Side-chain changes in a nanobody designed against a bacterial UPF0102 protein

The target was the UPF0102 protein UW68_C0042G0005, from Bacteria.

Target sequence: MKKDNKVTGNRGEMLAVEYLQKKGYKIEERNFRTRFGELDIVCWDGQILVFVEVKTKIGHDFGDPEEMVDKRKLSQVKRMGEAYLQSTYKDTPCRVDVVAVVLEKNGDVERLEHYEAVY

Starting nanobody, numbered sequentially along the chain like the target: QVQLQESGGGLVQPGGSLRLSCAASGSISSILYMGWYRQAPGKQREQVATIFSSGKIFYADSVKGRFTISRDNAKNTVYLQMNSLKPEDTAVYYCNAFYFENRNIARRSWGQGTQVTVSS

Co-folded model of the target and the binder:
């Protein structure tokens, strides 16, 4: 588990990208560095710019979107999104989404859950 | 929503070949990828090969150069061509698909598995 965290995280983000693309989103950026940290995925849902945080969870441990990613992280993602808009697109409609990669106890991906407009 | 039917397992000598097939039915347009996992007795299930609807392919290092995954879109069938088989390839091979269950959830569906035994 511990030695597989990096590989599992990379696979989770890759699956999130494939999921979003199949859903019709257009990927703009991955792992984009800002002064507040790194944006996992920047993509378009039509004309709406979407900042996606990819998170790993086990089973049905989460009830609400805030339980998926803590409030500090969501605020950080929002700030990173605002910095991205200043450097690239002003006045573009945007939102923050979470893609939860749900694992079985053995570390295999069981499912993806997409939470739109958590911010 | 997606059902998977596997075939092609069996007993083979080391160095031999087998071709596994997995036919998908149901909500096939919702499939993000299909592929094969395997599980030897007493071991955890491990990924063998995956083909995405985009055509992107992944192989486990242990099978690269020996196994080939392919897809026949007309038949909604994925194949695993297994060459140069070794005793360590002995396992139950499971077809799987990752598909949209609904707008916001994608999940894995599994076949029942087919036994591959590589033995003298």
């Amino acid at each position: 588990m511990k030695k597989d965290n990096k590989v599992t995280g990379n696979r989770g983000e890759m699956l999130a990208v494939e999921y979003l693309q199949k859903k019709g989103y257009k990927i703009e950026e991955r792992n984009f560095r800002t002064r507040f940290g790194e944006l996992d995925i920047v993509c378009w849902d039509g004309q709406i710019l979407v900042f996606v945080e990819v998170k790993t969870k086990i089973g049905h441990d989460f009830g609400d979107p805030e339980e998926m990613v803590d409030k500090r992280k969501l605020s950080q993602v929002k700030r990173m999104g605002e910095a991205y808009l200043q450097s690239t697109y002003k006045d573009t409609p945007c939102r923050v989404d979470v893609v939860a990669v749900v694992l079985e106890k053995n570390g295999d991906v069981e499912r993806l859950e997409h939470y739109e407009a958590v911010y | 929503q997606v059902q998977l039917q596997e075939s092609g397992g069996g007993l083979v000598q080391p160095g031999g070949s087998l071709r596994l097939s997995c036919a998908a039915s149901g909500s096939i347009s919702s499939i993000l990828y299909m592929g094969w996992y395997r599980q030897a007795p007493g071991k955890q299930r491990e990924q063998v090969a995956t083909i995405f609807s985009s055509g992107k392919i992944f192989y486990a290092d242990s099978v690269k150069g020996r196994f080939t995954i392919s897809r026949d879109n007309a038949k909604n069938t994925v194949y695993l061509q297994m060459n140069s088989l070794k005793p360590e390839d002995t396992a139950v091979y499971y077809c799987n698909a990752f598909y949209f269950e609904n707008r916001n959830i994608a999940r894995r569906s599994w076949g029942q598995g087919t036994q591959v035994t590589v033995s003298s």

All structures and binding effects described here came from computer models, and none is an experimental result.

The first candidate, L32V in the nanobody's CDR1, was predicted to be strongly deleterious. Leu32 had rested against Glu18, Tyr19 and Lys22 on a target helix, and with valine the model could no longer place the nanobody reliably. Valine is shorter and branches closer to the backbone, so it may have filled this space poorly among the neighbouring side chains of the starting design.

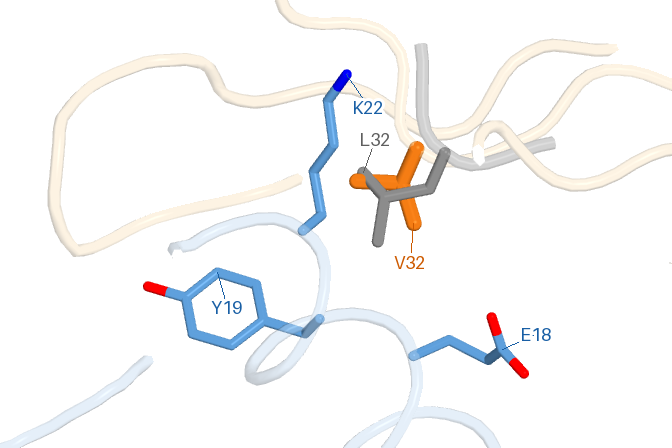
L32V beside target Glu18, Tyr19 and Lys22, with the old side chain in gray, the new one in orange and target residues in blue. Dashes in these pictures mark polar contacts in a single prediction; the text follows the consensus of the predictions, so the two can differ.

S53E/N104F was also predicted to be strongly deleterious. Ser53 in CDR2 had only grazed target Lys22, while Asn104 in CDR3 had lain against target His114 and shared a backbone hydrogen bond with it. The candidate had no dependable docking position, so the effect of the new charge could not be separated from that of the new ring.

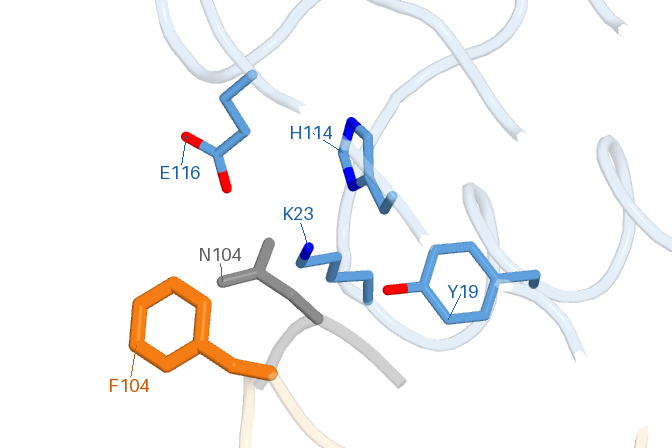
N104F laid onto the earlier design's pose, near target Tyr19, Lys23, His114 and Glu116.

For R107Y in CDR3, the prediction was strongly deleterious. Arg107 had packed against Arg111 on a target strand. Removing a positive charge beside another might seem helpful, but the modelled complex became uncertain, and the contacts did not reveal why.

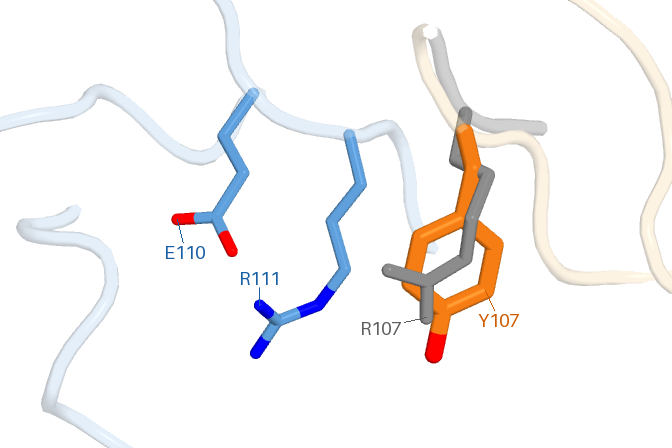
R107Y with target Glu110 and Arg111.

F98Y, also in CDR3, was predicted to be strongly deleterious. Phe98 had sat against target Val109, Arg111 and Leu112, and the tyrosine version settled into no trustworthy arrangement. Tyrosine adds only a hydroxyl, which suggests that this largely nonpolar site had little room or no partner for a polar group.

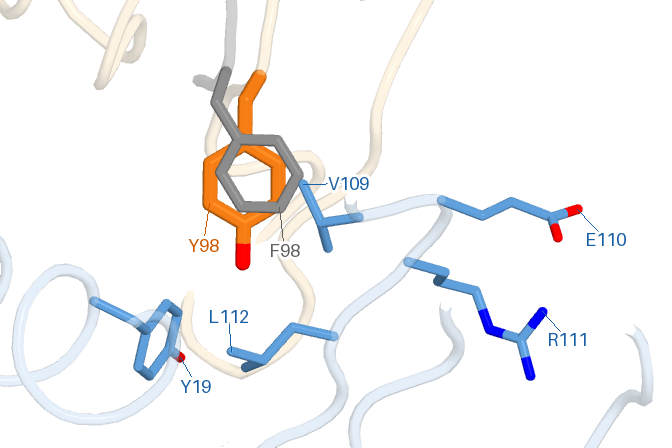
F98Y among target Tyr19, Val109, Glu110, Arg111 and Leu112.

F98K at the same position was likewise predicted to be strongly deleterious, again leaving the placement unresolved. Lysine gave up the ring that had covered target Val109 and Leu112 and brought a positive charge toward Arg111. Together, the two substitutions suggested a need for an uncharged, fully hydrophobic side chain here.

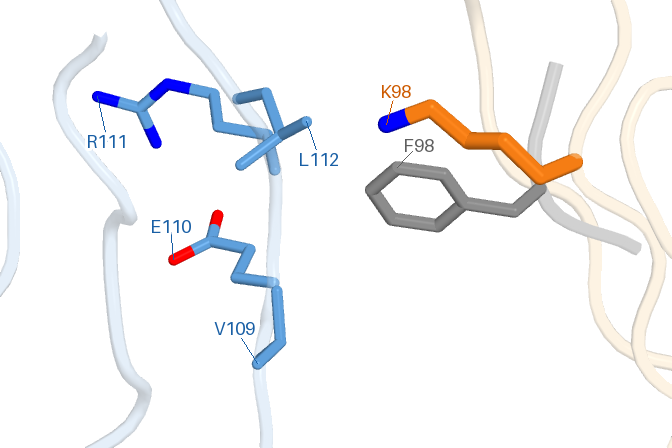
F98K laid onto the earlier design's pose, beside target Val109, Glu110, Arg111 and Leu112.

K56R/R108K was predicted to be beneficial. In CDR2, Lys56 had scarcely reached target Met14 and Glu18, whereas Arg56 formed a salt bridge with Glu18, though it also came near the like-charged target Arg30. In CDR3, Arg108 had hydrogen-bonded to the backbone of target Val109 and Glu110, and Lys108 only brushed that region. The salt bridge was a plausible source of the gain, but neither change was tested alone. Both were carried forward in the best design so far.

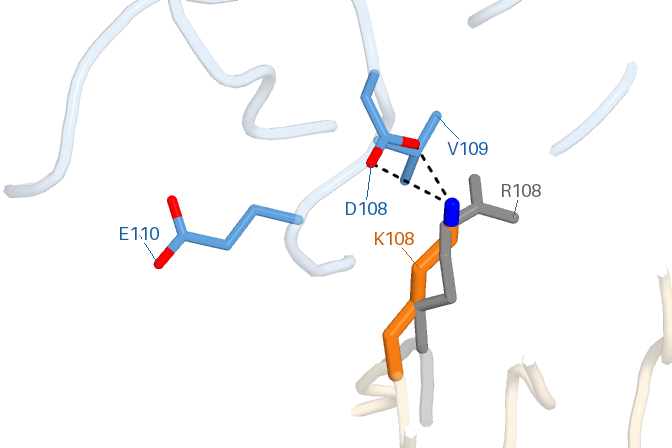
R108K next to target Asp108, Val109 and Glu110.

S53N/R107K was predicted to be strongly deleterious. Asn53 packed on target Lys22, which serine had hardly contacted. Arg107 had been close to the positive charge of target Arg111, and Lys107 made only glancing contact with Glu110 and Arg111. These modest shifts did not account for so large a loss.

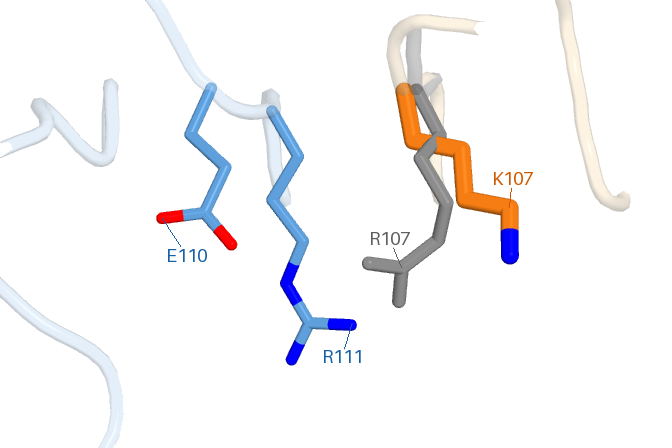
R107K with target Glu110 and Arg111.

The single CDR3 change R103P was predicted to be strongly deleterious. Arg103 had used its backbone to hydrogen-bond with target Tyr19 and Lys23, and its side chain to pack on Lys23 and form a salt bridge with Glu116. Proline kept the backbone bonds but lost the side-chain contacts, and new packing of the nanobody's Lys108 on target Val109 did not compensate. The missing long, charged side chain may have mattered, as may proline's restriction of the loop.

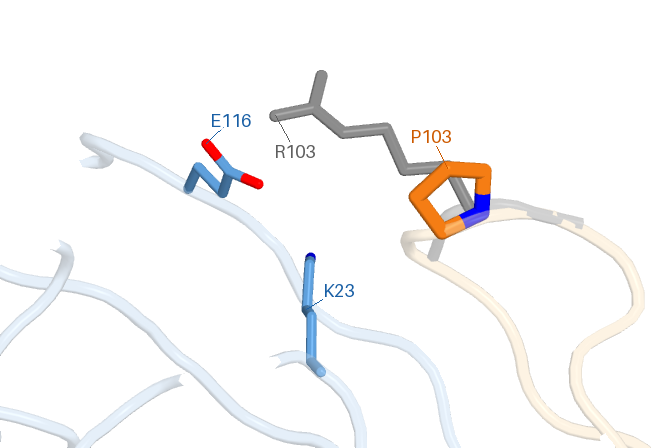
R103P near target Lys23 and Glu116.

R103H/R107Q drew a strongly deleterious prediction too, and its position on the target was unclear. Histidine is shorter than arginine and mostly uncharged, making it a poor substitute opposite target Glu116. Glutamine removed the like-charge pairing with target Arg111. Either change, or both, could have caused the loss.

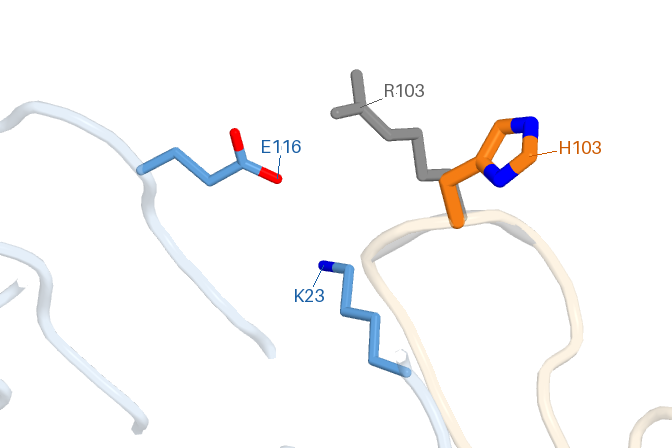
R103H near target Lys23 and Glu116.

L32V/F100M was predicted to be beneficial. Val32 kept contact with target Glu18 and Lys22 but no longer reached Tyr19. In CDR3, Phe100 had packed on target Tyr19, Lys22 and Lys23, and Met100 retained Tyr19 and Lys22. The nanobody's Asn104 gave up a hydrogen bond to target Lys23 and gained bonds to Glu116 and the His114 backbone, while Arg103 lost its salt bridge to Glu116 in this model.

L32V alone had been very costly in the starting design, so its effect evidently depended on its surroundings. Positions 32 and 100 met the same stretch of helix, and flexible methionine may have suited valine better than a rigid ring did, although K56R/R108K was also present by now. This candidate became the best design so far.

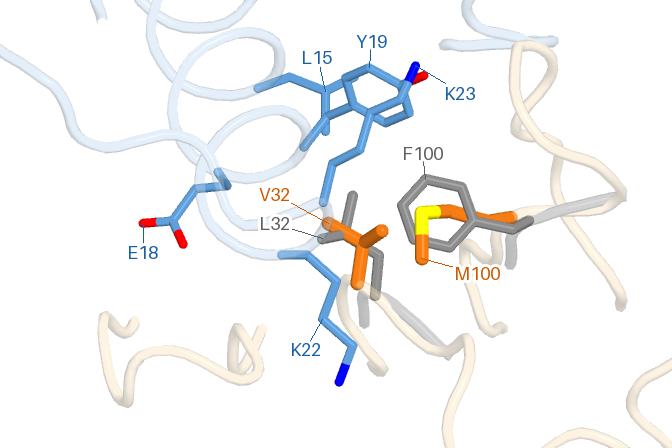
L32V/F100M against target Leu15, Glu18, Tyr19, Lys22 and Lys23.

F58E in CDR2 was predicted to be beneficial. Phe58 had made no lasting contact with the target, whereas Glu58 formed a salt bridge with Arg11 on the helix. Elsewhere, the nanobody's Phe52 gained packing on target Met14 and Met100 on Lys23, while Phe98 left target Leu15. The gain probably came from replacing an idle hydrophobic ring with a charge complementary to the nearby target surface. Glu58 joined the best design so far.

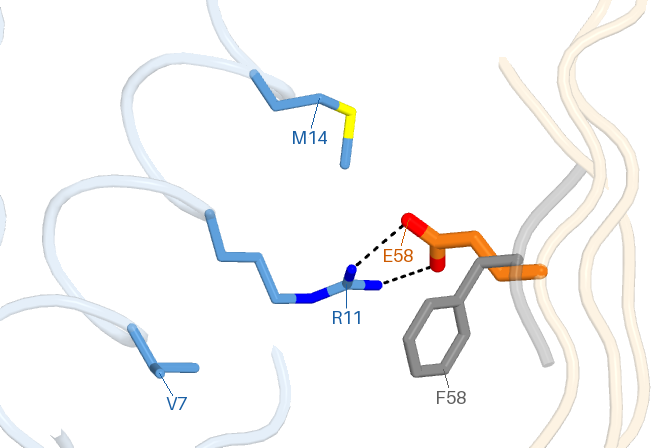
F58E with target Val7, Arg11 and Met14.

R56F/A106W was predicted to be strongly deleterious, with no convincing model of the complex. By this stage Arg56 was packing on target Met14. Ala106 in CDR3 had been tucked against target Tyr19 while its backbone hydrogen-bonded to that of Leu112. Such a close approach probably left little room for tryptophan, though the loss of Arg56 may also have contributed.

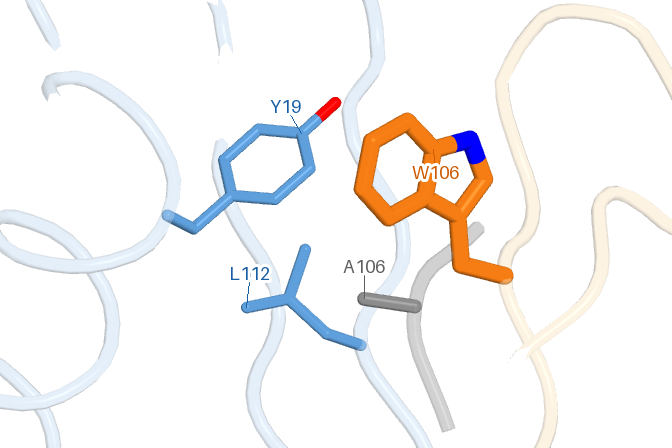
A106W beside target Tyr19 and Leu112.

S29D/N104S was predicted to be neutral. In CDR1, Asp29 made the same backbone hydrogen bond to target Lys22 as serine had. Ser104 preserved the backbone pairing with target His114 but lost asparagine's packing and additional hydrogen bond there, along with the bond to Glu116. Unless the two changes offset each other, those asparagine contacts were dispensable. Neither change was kept.

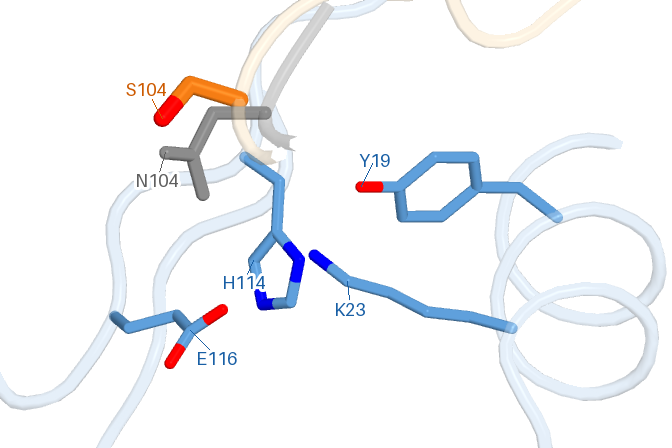
N104S near target Tyr19, Lys23, His114 and Glu116.

With F52D/R103N, the predicted effect was strongly deleterious and the docking became ambiguous. Phe52 in CDR2 had covered target Met14, Leu15 and Glu18, so aspartate removed a hydrophobic surface and put a negative charge near a glutamate. Asn103 could not reproduce the salt bridge to target Glu116, which Arg103 was again making in the best design so far. Both changes were plausible liabilities.

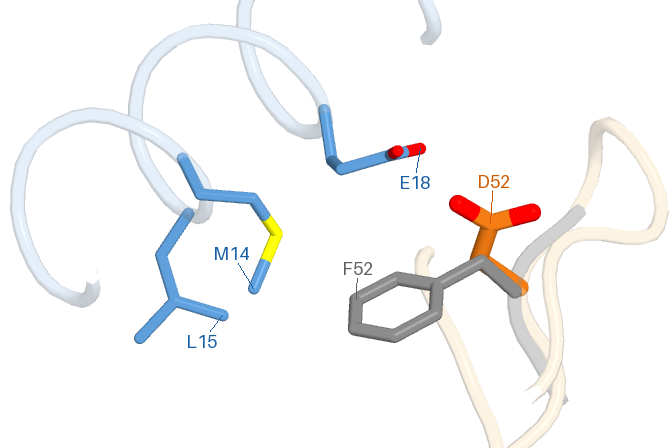
F52D laid onto the earlier design's pose, against target Met14, Leu15 and Glu18.

E58M was predicted to be strongly deleterious. Methionine traded the salt bridge with target Arg11 for packing on Met14. The nanobody's Met100 also lost contact with target Lys23, while Lys108 gained a hydrogen bond to the Val109 backbone. As with the original phenylalanine, a hydrophobic side chain seemed to serve position 58 less well than an acidic one.

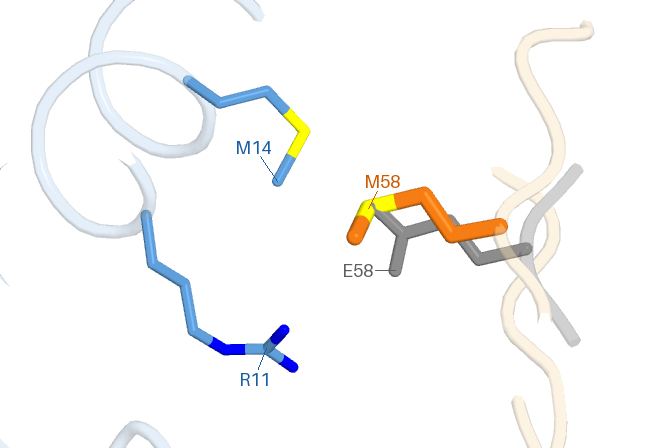
E58M with target Arg11 and Met14.

E58D was predicted to be neutral and was not adopted. The shorter aspartate made no salt bridge with target Arg11 and only skimmed Met14. The nanobody's Phe98 regained target Leu15, while Met100 lost Lys23 and Ala106 lost Tyr19. Since aspartate was tolerated and methionine was not, negative charge in this neighbourhood may have mattered more than a direct salt bridge.

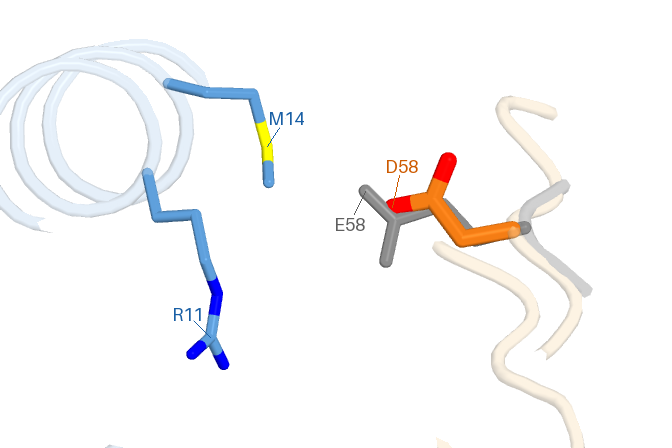
E58D with target Arg11 and Met14.

R56T/N104Y was predicted to be deleterious. Thr56 exchanged arginine's packing on target Met14 for a hydrogen bond to Glu18. Tyr104 kept the backbone pairing with target His114 but lost the other contacts there, and it leaned on Glu116 instead of hydrogen-bonding to it. Among smaller shifts, the nanobody's Met100 lost target Lys23. Serine had shed similar bonds at position 104 without an overall penalty, so tyrosine's bulk or the loss of Arg56 seemed a likelier explanation.

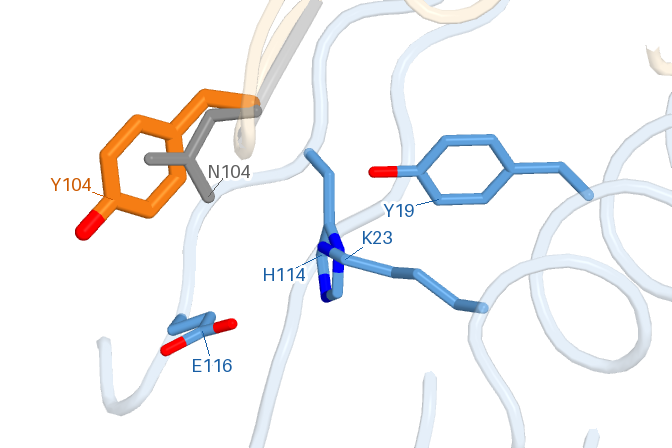
N104Y near target Tyr19, Lys23, His114 and Glu116.

The prediction for R56V/R107Y was deleterious as well. Val56 lost the packing on target Met14 and made only marginal contact with Glu18. Tyr107 packed on target Arg111, which Arg107 now hardly met, so tyrosine could be accommodated in this background. However, the nanobody's Asn104 lost hydrogen bonds to target His114 and Glu116, Ala106 left Tyr19, and Arg103 moved against the like-charged Lys23. A local gain in contact thus came with a seemingly poorer fit along the rest of CDR3.

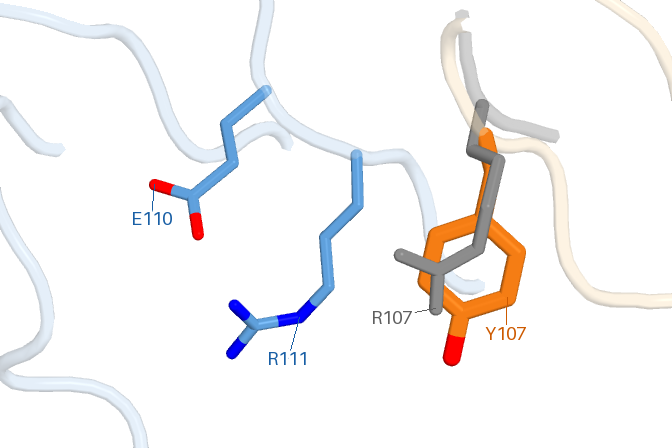
R107Y with target Glu110 and Arg111.

M100F/K108R, which restored two starting residues, was predicted to be deleterious. Phe100 touched target Tyr19, Lys22 and Lys23 just as methionine had, and Arg108 hydrogen-bonded to the backbone of target Val109 where lysine had packed on that residue. The nanobody's Asn104 traded its hydrogen bonds to Glu116 and the His114 backbone for one to target Lys23, and Arg103 drew near that lysine's charge. The Asn104 shift reversed the one seen with L32V/F100M, hinting that position 100 influenced how the loop sat, though neither reversion was isolated.

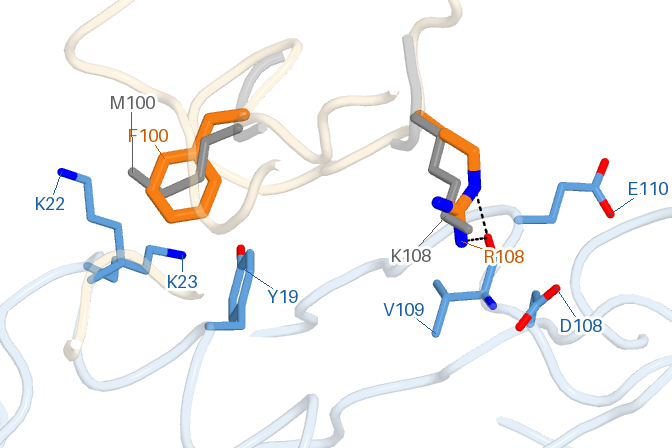
M100F/K108R with target Tyr19, Lys22, Lys23, Asp108, Val109 and Glu110.

The best design overall carried L32V/K56R/F58E/F100M/R108K. It was predicted to be a large improvement on the start, and its interface was modelled with confidence.

Final nanobody: QVQLQESGGGLVQPGGSLRLSCAASGSISSIVYMGWYRQAPGKQREQVATIFSSGRIEYADSVKGRFTISRDNAKNTVYLQMNSLKPEDTAVYYCNAFYMENRNIARKSWGQGTQVTVSS

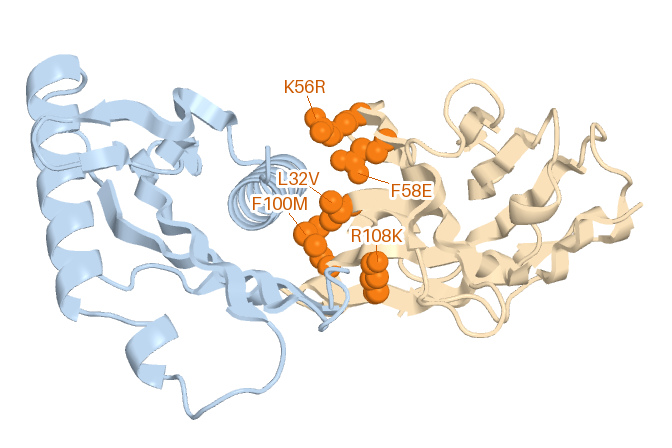
The whole final complex, with the target in pale blue, the nanobody in pale orange and the side chains that differ from the start as orange spheres.

Against this target, the predictions favored a binder that covered the helix from Arg11 to Lys23 and ran CDR3 along the strand from Glu110 to His114. On the helix, they favored hydrophobic packing from the nanobody's Phe52 over target Met14, Leu15 and Glu18, and from Val32 and Met100, taken as a pair, around target Glu18, Tyr19, Lys22 and Lys23. Position 58 called for an acidic side chain near target Arg11, with glutamate and aspartate about equal. Arginine was preferred at position 56, although it was only ever changed alongside another residue.

Along the strand, the predictions favored a nonpolar ring at nanobody position 98, against target Val109, Arg111 and Leu112. Small residues at 104 and 106 appeared to suit the backbone pairing with target His114 and Leu112. The preferred design also kept Arg103 within reach of target Glu116, Arg107 despite its few contacts, and Lys108 against target Val109. Its framework Arg45, never varied, formed salt bridges with target Glu104 and Asp108.

The predictions argued against a hydroxyl or positive charge at nanobody position 98, a hydrophobic residue at 58, proline at 103, and tyrosine at 107. They also disfavored the candidates with bulky rings at 104 or 106, an acid at 52, or a replacement for Ser53, though those changes all came in pairs and the case against each was less certain.